# Reading the interface of a minibinder against an MGMT family protein

The binder covers a surface of an MGMT family protein where arginine-rich helices meet loops bearing glycine, serine, proline and tyrosine. All structures and effects here are computed by a model that predicts and rates the interface; none is measured in a lab.

Target sequence: MAGNRFYPACSTAVLDIAGQRLRVAWTHAGICAVEQESLGARRAMARRLQMDLTDATAPSSLRRALSTASRGRADDFPLDLSWARDFEREVLAAAREIPYGQTRSYSWLARAARRPLAVRAAASVMARNPLWLLVPCHRVIYADGRVGPYGSSGQRRKRELLAREGVHLKAPRAASRKRSYARPRTTPR

Starting binder, 65 residues with three helices: MFKSLEELVDYFFDKFDGDDEDEVIWHIANDYMFYLMSFSYDPVDDFDEKFDEALEIVKEFLENQ

A model of the two together, with the target as the first chain:
């Protein structure tokens, strides 16, 4: 019989890690999500995971894992990827294997996920990566060496992480001159 | 859960403060695509069509602010 749908239990906390406030979510199976804390981060995380988030004290091992990852180092803390669809899981797993200080192209990522034509879909997975730092989406860039925006933290933060890892980066393209959303409310353009 | 495109737009512009606006719009459309389709949607087979649809909606919303 189909029982009532219960959202999985998922713990959440905000941790200060290396001078950053990080929203983290975890289950007994591992870490589900890490994001820089903001007004909307909890809601975005719950939406991404389709889980009920309950405040809890993070285990010290989880705090250590985030500290290690914030320095760009590999860690072996388990991840709970039960929320991920097949393609998403393969893409995230492949990105997780990219070593510190190295980069891979989006086309490499699509091939590693066994869908070589799905390059834009792989970029989409990187942009929605809910496991910032633990799955190093910042290490996936264009084949020509441009950084681009496809990582859960945007191009600016992605460039900062890569520079810290010693990766030589091309300059970003100049920003668009068009007048868009930066004017909230009803201000005409 | 975000209740409107406006809330989603506000979230992403706050999250990516300082990034290029066209890149932020890309991120909004990428996320909004799943709002249109459902959370269980796996875009690998028809990504271009679904993303382009979401992008047009987001752009139209922003132009009418």
């Amino acid at each position: 019989m189909a029982g009532n749908r219960f959202y999985p239990a998922c713990s959440t906390a905000v941790l200060d890690i290396a001078g950053q406030r990080l929203r983290v979510a975890w289950t007994h199976a591992g870490i589900c999500a890490v994001e820089q804390e903001s007004l909307g981060a909890r809601r975005a995380m719950a939406r991404r995971l389709q889980m009920d988030l309950t405040d809890a004290t993070a285990p010290s091992s989880l705090r250590r894992a985030l500290s290690t990852a914030s320095r760009g180092r590999a860690d072996d803390f388990p991840l709970d990827l039960s929320w991920a669809r097949d393609f998403e899981r393969e893409v995230l797993a492949a990105a997780r294997e990219i070593p510190y200080g190295q980069t891979r192209s989006y086309s490499w990522l699509a091939r590693a996920a066994r869908r070589p034509l799905a390059v834009r879909a792989a970029a989409s997975v990187m942009a929605r990566n809910p496991l910032w730092l633990l799955v190093p989406c910042h290490r996936v860039i264009y084949a020509d060496g441009r950084v681009g925006p496809y990582g859960s933290s945007g191009q600016r933060r992605k460039r900062e992480l890569l520079a810290r890892e010693g990766v030589h980066l091309k300059a970003p393209r100049a920003a668009s001159r068009k007048r868009s959303y930066a004017r909230p409310r009803t201000t005409p353009r | 859960m975000f209740k409107s495109l406006e809330e989603l737009v506000d979230y992403f512009f706050d999250k990516f403060d300082g990034d290029d606006e066209d890149e932020v719009i890309w991120h909004i459309a990428n996320d909004y695509m799943f709002y249109l389709m459902s959370f269980s949607y796996d875009p690998v087979d028809d990504f271009d069509e679904k993303f382009d649809e979401a992008l047009e909606i987001v752009k139209e919303f922003l132009e009418n602010q």

Mutations always refer to the binder. Each variant is built on and compared with the current lead, initially the starting design.

## E21→F/W26→F

Q: What happens when two helix 2 positions become phenylalanine?

A: Binding is predicted to weaken greatly. In the lead, E21 hydrogen-bonds to target S180, and W26 rests against target A127 and Y150. Phenylalanine cannot make that hydrogen bond and is smaller than tryptophan. Either loss could matter, but the variant cannot be placed reliably.

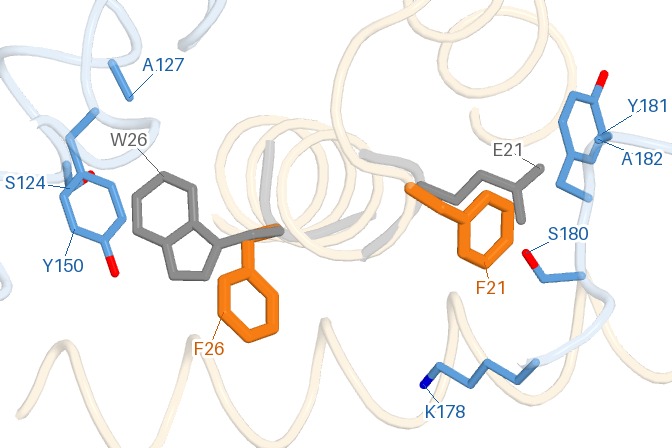
E21→F/W26→F overlaid on the earlier pose near target A127, Y150 and S180, with old side chains gray, new ones orange and target residues blue. Dashes in these pictures mark polar contacts in a single prediction; the discussion ignores those that don't recur across predictions.

## F34→E/D48→Q

Q: How does adding an acid to helix 2 and removing one from helix 3 play out?

A: This variant is expected to be a much weaker binder, and its position is uncertain. It gives up F34's ring against target R128 and D48's salt bridge to target R120, so either arginine may have lost a useful partner.

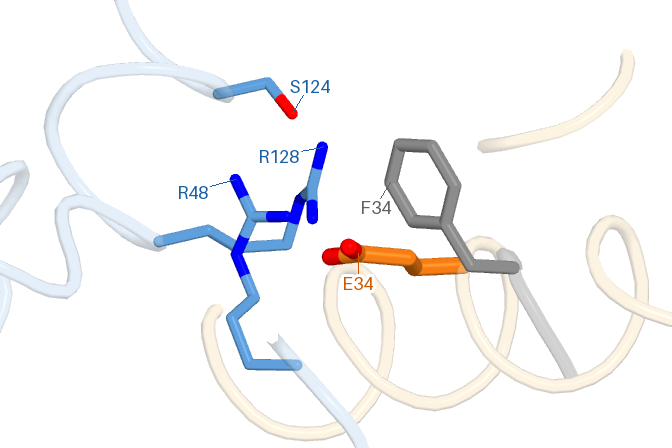
F34→E overlaid on the earlier pose, beside target S124 and R128.

## F2→G/E56→K

Q: What follows from glycine near the N-terminus and a charge reversal in helix 3?

A: The pair is predicted to be strongly deleterious, leaving no dependable pose. Glycine removes the side chain touching target A44. E56 has no lasting target contact, though lysine might be unwelcome near so many arginines.

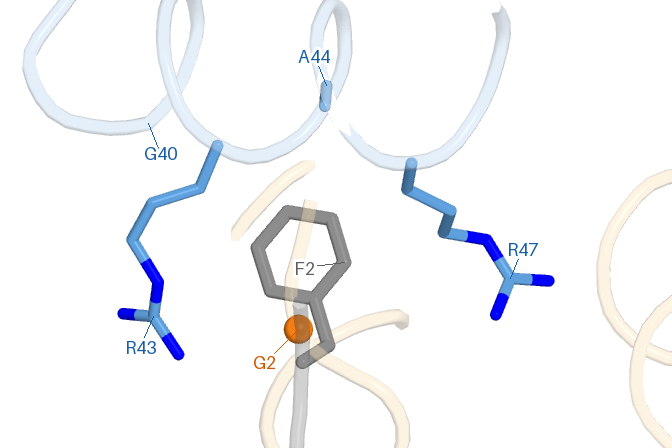
F2→G overlaid on the earlier pose, near target A44 and R47.

## F2→E/E23→F

Q: What if the N-terminal loop and helix 2 trade phenylalanine and glutamate?

A: The exchange is predicted to strengthen binding, and this variant becomes the current lead. Where F2 touched target A44, E2 forms a salt bridge with target R47. E23 touched target P149 and hydrogen-bonded to Q155; F23 lies across target P149, Y150, G154 and Q155, a loop that plausibly suits a broad ring.

The binder also shifts, losing several backbone hydrogen bonds while W26 gains target A123 and S124. Neither mutation can be credited alone.

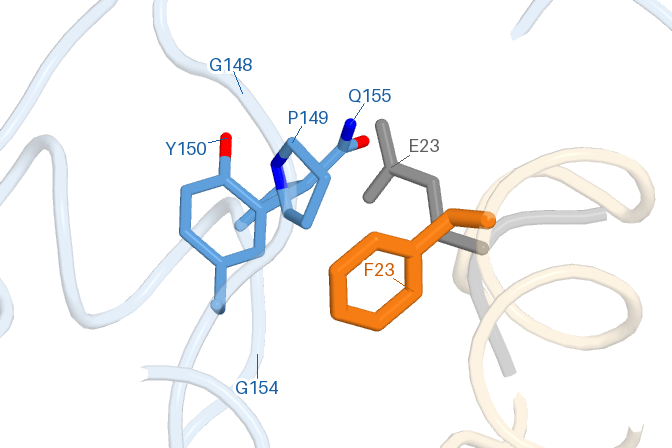
E23→F beside target P149, Y150, G154 and Q155.

## Y35→D/V44→M

Q: How does the binder fare with aspartate in helix 2 and methionine in the following loop?

A: It is expected to be a stronger binder, and both mutations join the current lead. Y35 leaned on target R47, whereas D35 only grazes target R128, though its charge may suit the basic surroundings. The longer M44 keeps valine's contacts with target F87 and R115 and also reaches A121. Either change could contribute.

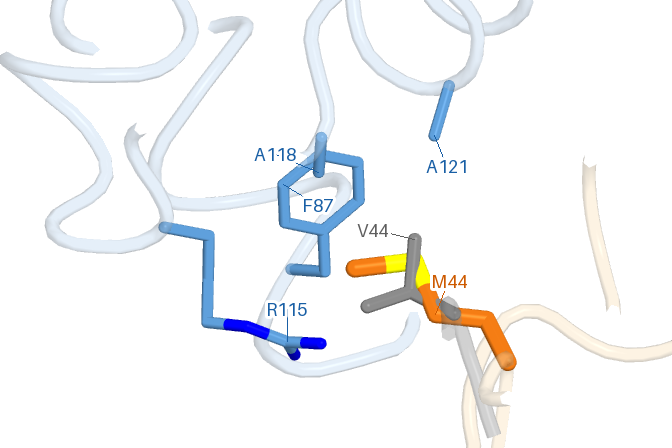
V44→M among target F87, R115, A118 and A121.

## D19→Y/Y41→M

Q: What is the effect of changing the loops at both ends of helix 2?

A: Predicted binding weakens sharply. D19 sat against target G154 and Q155, hydrogen-bonding to the latter's backbone; Y19 hardly reaches them. Y41 contacted target F87 and E88 and hydrogen-bonded to target S124 and the V125 backbone; M41, lacking both ring and hydroxyl, merely brushes target R85. The binder shifts, perhaps because both loops lose their hold.

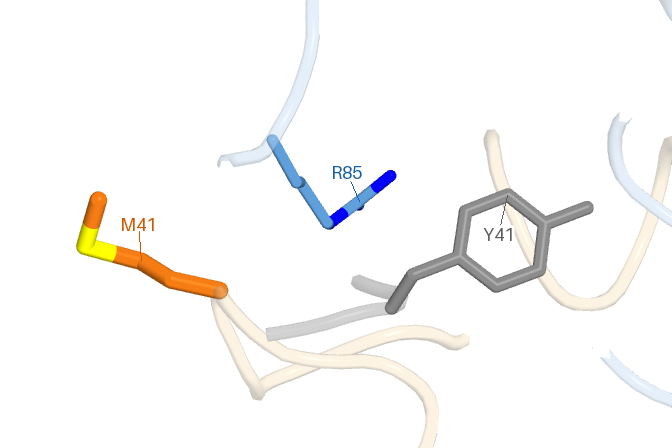
Y41→M near target R85, with the old binder overlaid on the new pose.

## K3→E/E21→L

Q: What comes of reversing a charge near the N-terminus and putting leucine in helix 2?

A: The combination is predicted to be highly deleterious. E3 removes the like-charge pairing of K3 with target R47, but also loses the contact. L21 touches target Y181 just as E21 did. The pose moves, and binder F16 and D19 lose contacts along target S153 to Q155, which may explain more than the local changes do.

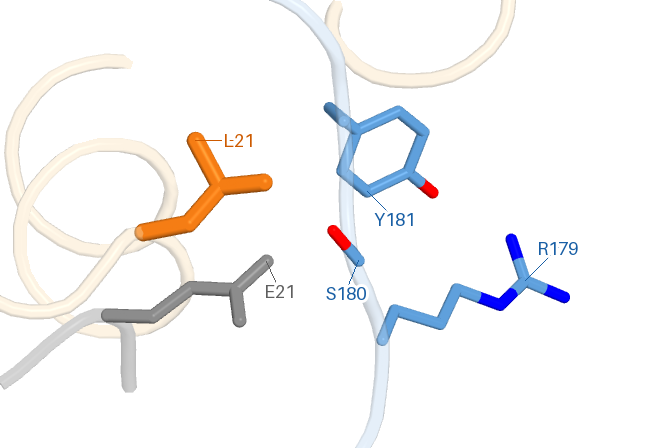
E21→L beside target R179, S180 and Y181.

## M1→Q/F34→Q

Q: What do glutamines at the N-terminus and in helix 2 do?

A: They are predicted to weaken binding. Q1 loses methionine's faint contact with target R47. Q34 stays against target R128 and adds hydrogen bonds to it and to target S124. Extra hydrogen bonds need not help: polar groups must shed water, and a flat ring may cover arginine better.

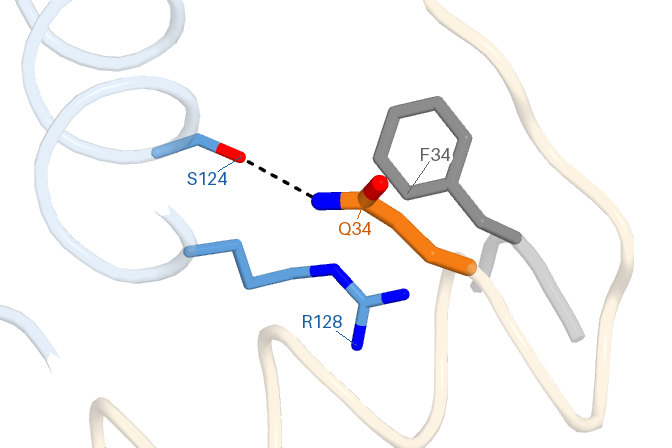
F34→Q beside target S124 and R128.

## D10→I/Y11→L

Q: How do two aliphatic side chains in helix 1 affect the design?

A: They are predicted to be neutral, and the lead is unchanged. D10 skims target P184 and R185, while I10 settles against P184. Neither Y11 nor L11 contacts the target consistently, suggesting that these positions are peripheral.

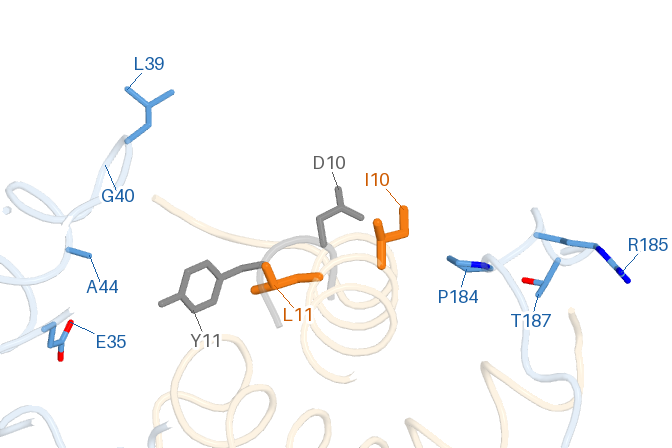
D10→I/Y11→L with target E35, A44, P184 and R185.

## D19→L/E21→V

Q: What if two acids around the start of helix 2 turn hydrophobic?

A: A much weaker binder is expected. V21 preserves the contact with target Y181, but L19 loses aspartate's hydrogen bond to the target Q155 backbone and scarcely meets G154. Binder F16 and D20 lose their contacts with that loop too, so the small, polar D19 may help seat its neighbors.

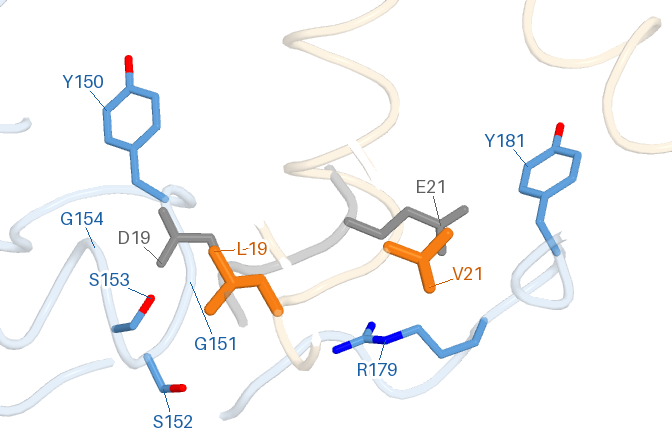
D19→L/E21→V near target S153, G154 and Y181.

## D20→E/M44→V

Q: What results from lengthening one loop's acid and restoring valine in another loop?

A: Predicted binding is about the same, so neither mutation is kept. E20 retains the hydrogen bond to target Q155, which uses the binder's backbone, and adds packing there. V44 touches target F87 but not R115 or A121. Methionine's reach therefore seems dispensable, unless E20 compensates.

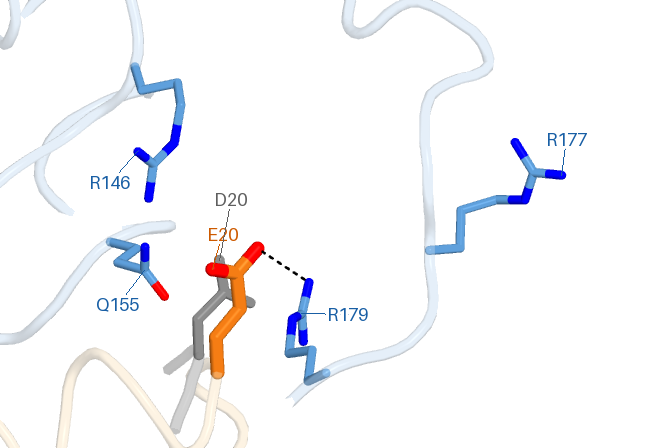
D20→E near target Q155, R177 and R179.

## F23→D/D35→Y

Q: How does helix 2 respond to aspartate near its start and tyrosine's return farther along?

A: These mutations are predicted to weaken binding severely. F23 covered target G148, Y150 and Q155, whereas D23 touches only P149. Y35 loses aspartate's marginal contact with target R128. The binder moves, and its D19 lets go of target G154 and Q155. This fits a role for the ring at position 23 without isolating it.

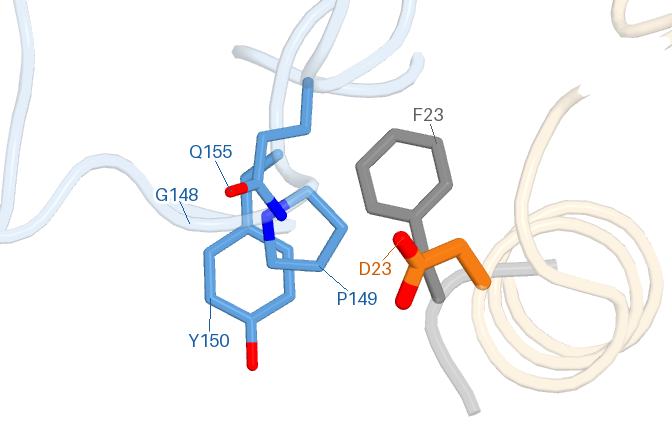
F23→D beside target G148, P149, Y150 and Q155.

## H27→V/F47→I

Q: What happens when branched side chains replace rings in helices 2 and 3?

A: The change is predicted to be very deleterious, and no reliable complex emerges. H27 fitted against target A127, P149 and Y150, hydrogen-bonding to the Y150 backbone, while F47 covered target R120, A121 and S124. Valine cannot supply that bond, and isoleucine may cover the target helix poorly.

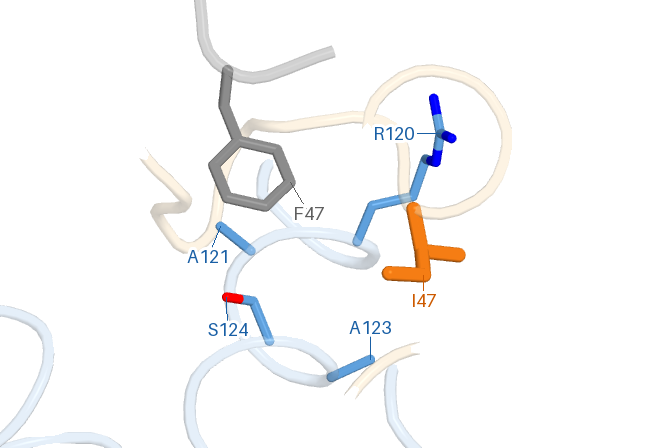
F47→I overlaid on the earlier pose, against target R120, A121 and S124.

## H27→F/L62→M

Q: What about a different ring in helix 2, with methionine late in helix 3?

A: This variant is expected to bind far more weakly, and its placement is unresolved. L62 only grazes target P184, so suspicion falls on position 27. Phenylalanine keeps a ring but lacks histidine's nitrogens for bonding to the target Y150 backbone.

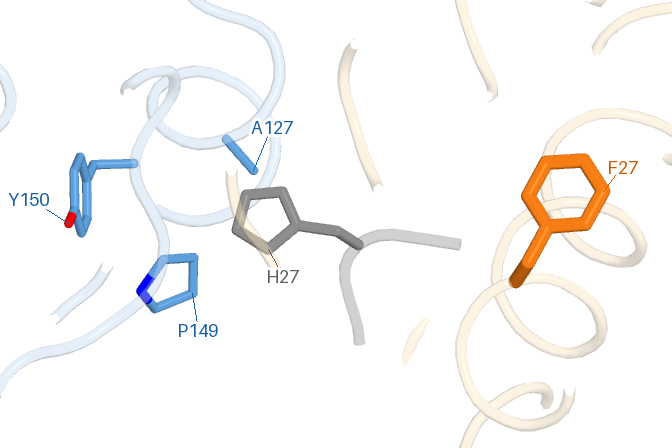
H27→F overlaid on the earlier pose, near target A127, P149 and Y150.

## D19→I/F47→A

Q: What do isoleucine before helix 2 and alanine in helix 3 bring?

A: They are predicted to weaken binding greatly, with no trustworthy pose to inspect. Isoleucine cannot reproduce D19's hydrogen bond to target Q155, and alanine removes the ring lying on target R120, A121 and S124. Either could be responsible.

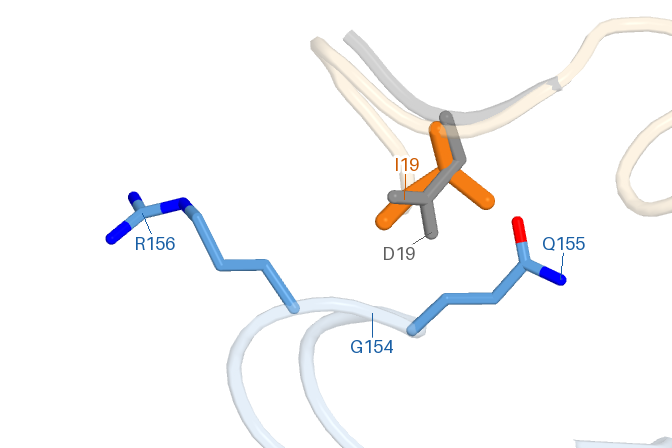
D19→I overlaid on the earlier pose, beside target G154, Q155 and R156.

## F2→E/E23→F/Y35→D/V44→M

The best design overall carries these four mutations and is predicted to bind much more strongly than the start.

Final sequence: MEKSLEELVDYFFDKFDGDDEDFVIWHIANDYMFDLMSFSYDPMDDFDEKFDEALEIVKEFLENQ

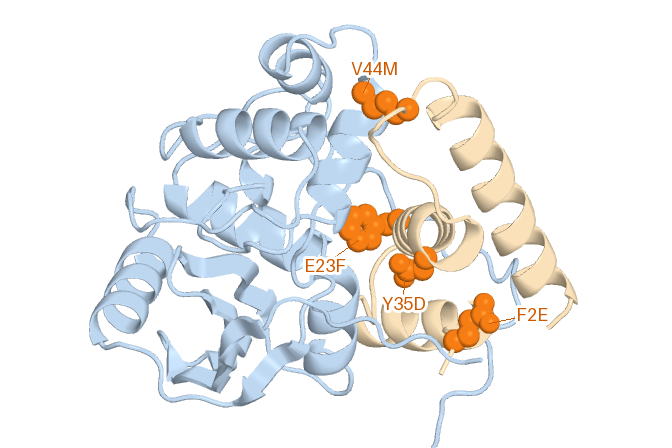
The final complex, with the target pale blue, the binder pale orange and side chains that differ from the start as orange spheres.

## What this target wants

The predictions favor rings on two target surfaces. Binder F23 and H27 meet the loop around target Y150, while binder W26, F34, Y41 and F47 line the target helix from R120 to R128. Positions 27 and 41 appear to need rings that also hydrogen-bond, and position 19 a small polar residue such as aspartate to engage the target Q155 backbone.

Binder acids complement the arginines in the model: D31 pairs with target R128, and D48 and D52 with target R120. Binder positions 10, 11, 20 and 44 look more tolerant.

Because mutations come in pairs, individual preferences remain inferences. Still, the predictions argue against shrinking the interface rings, removing their hydrogen-bonding groups, or making binder positions 19 and 21 hydrophobic.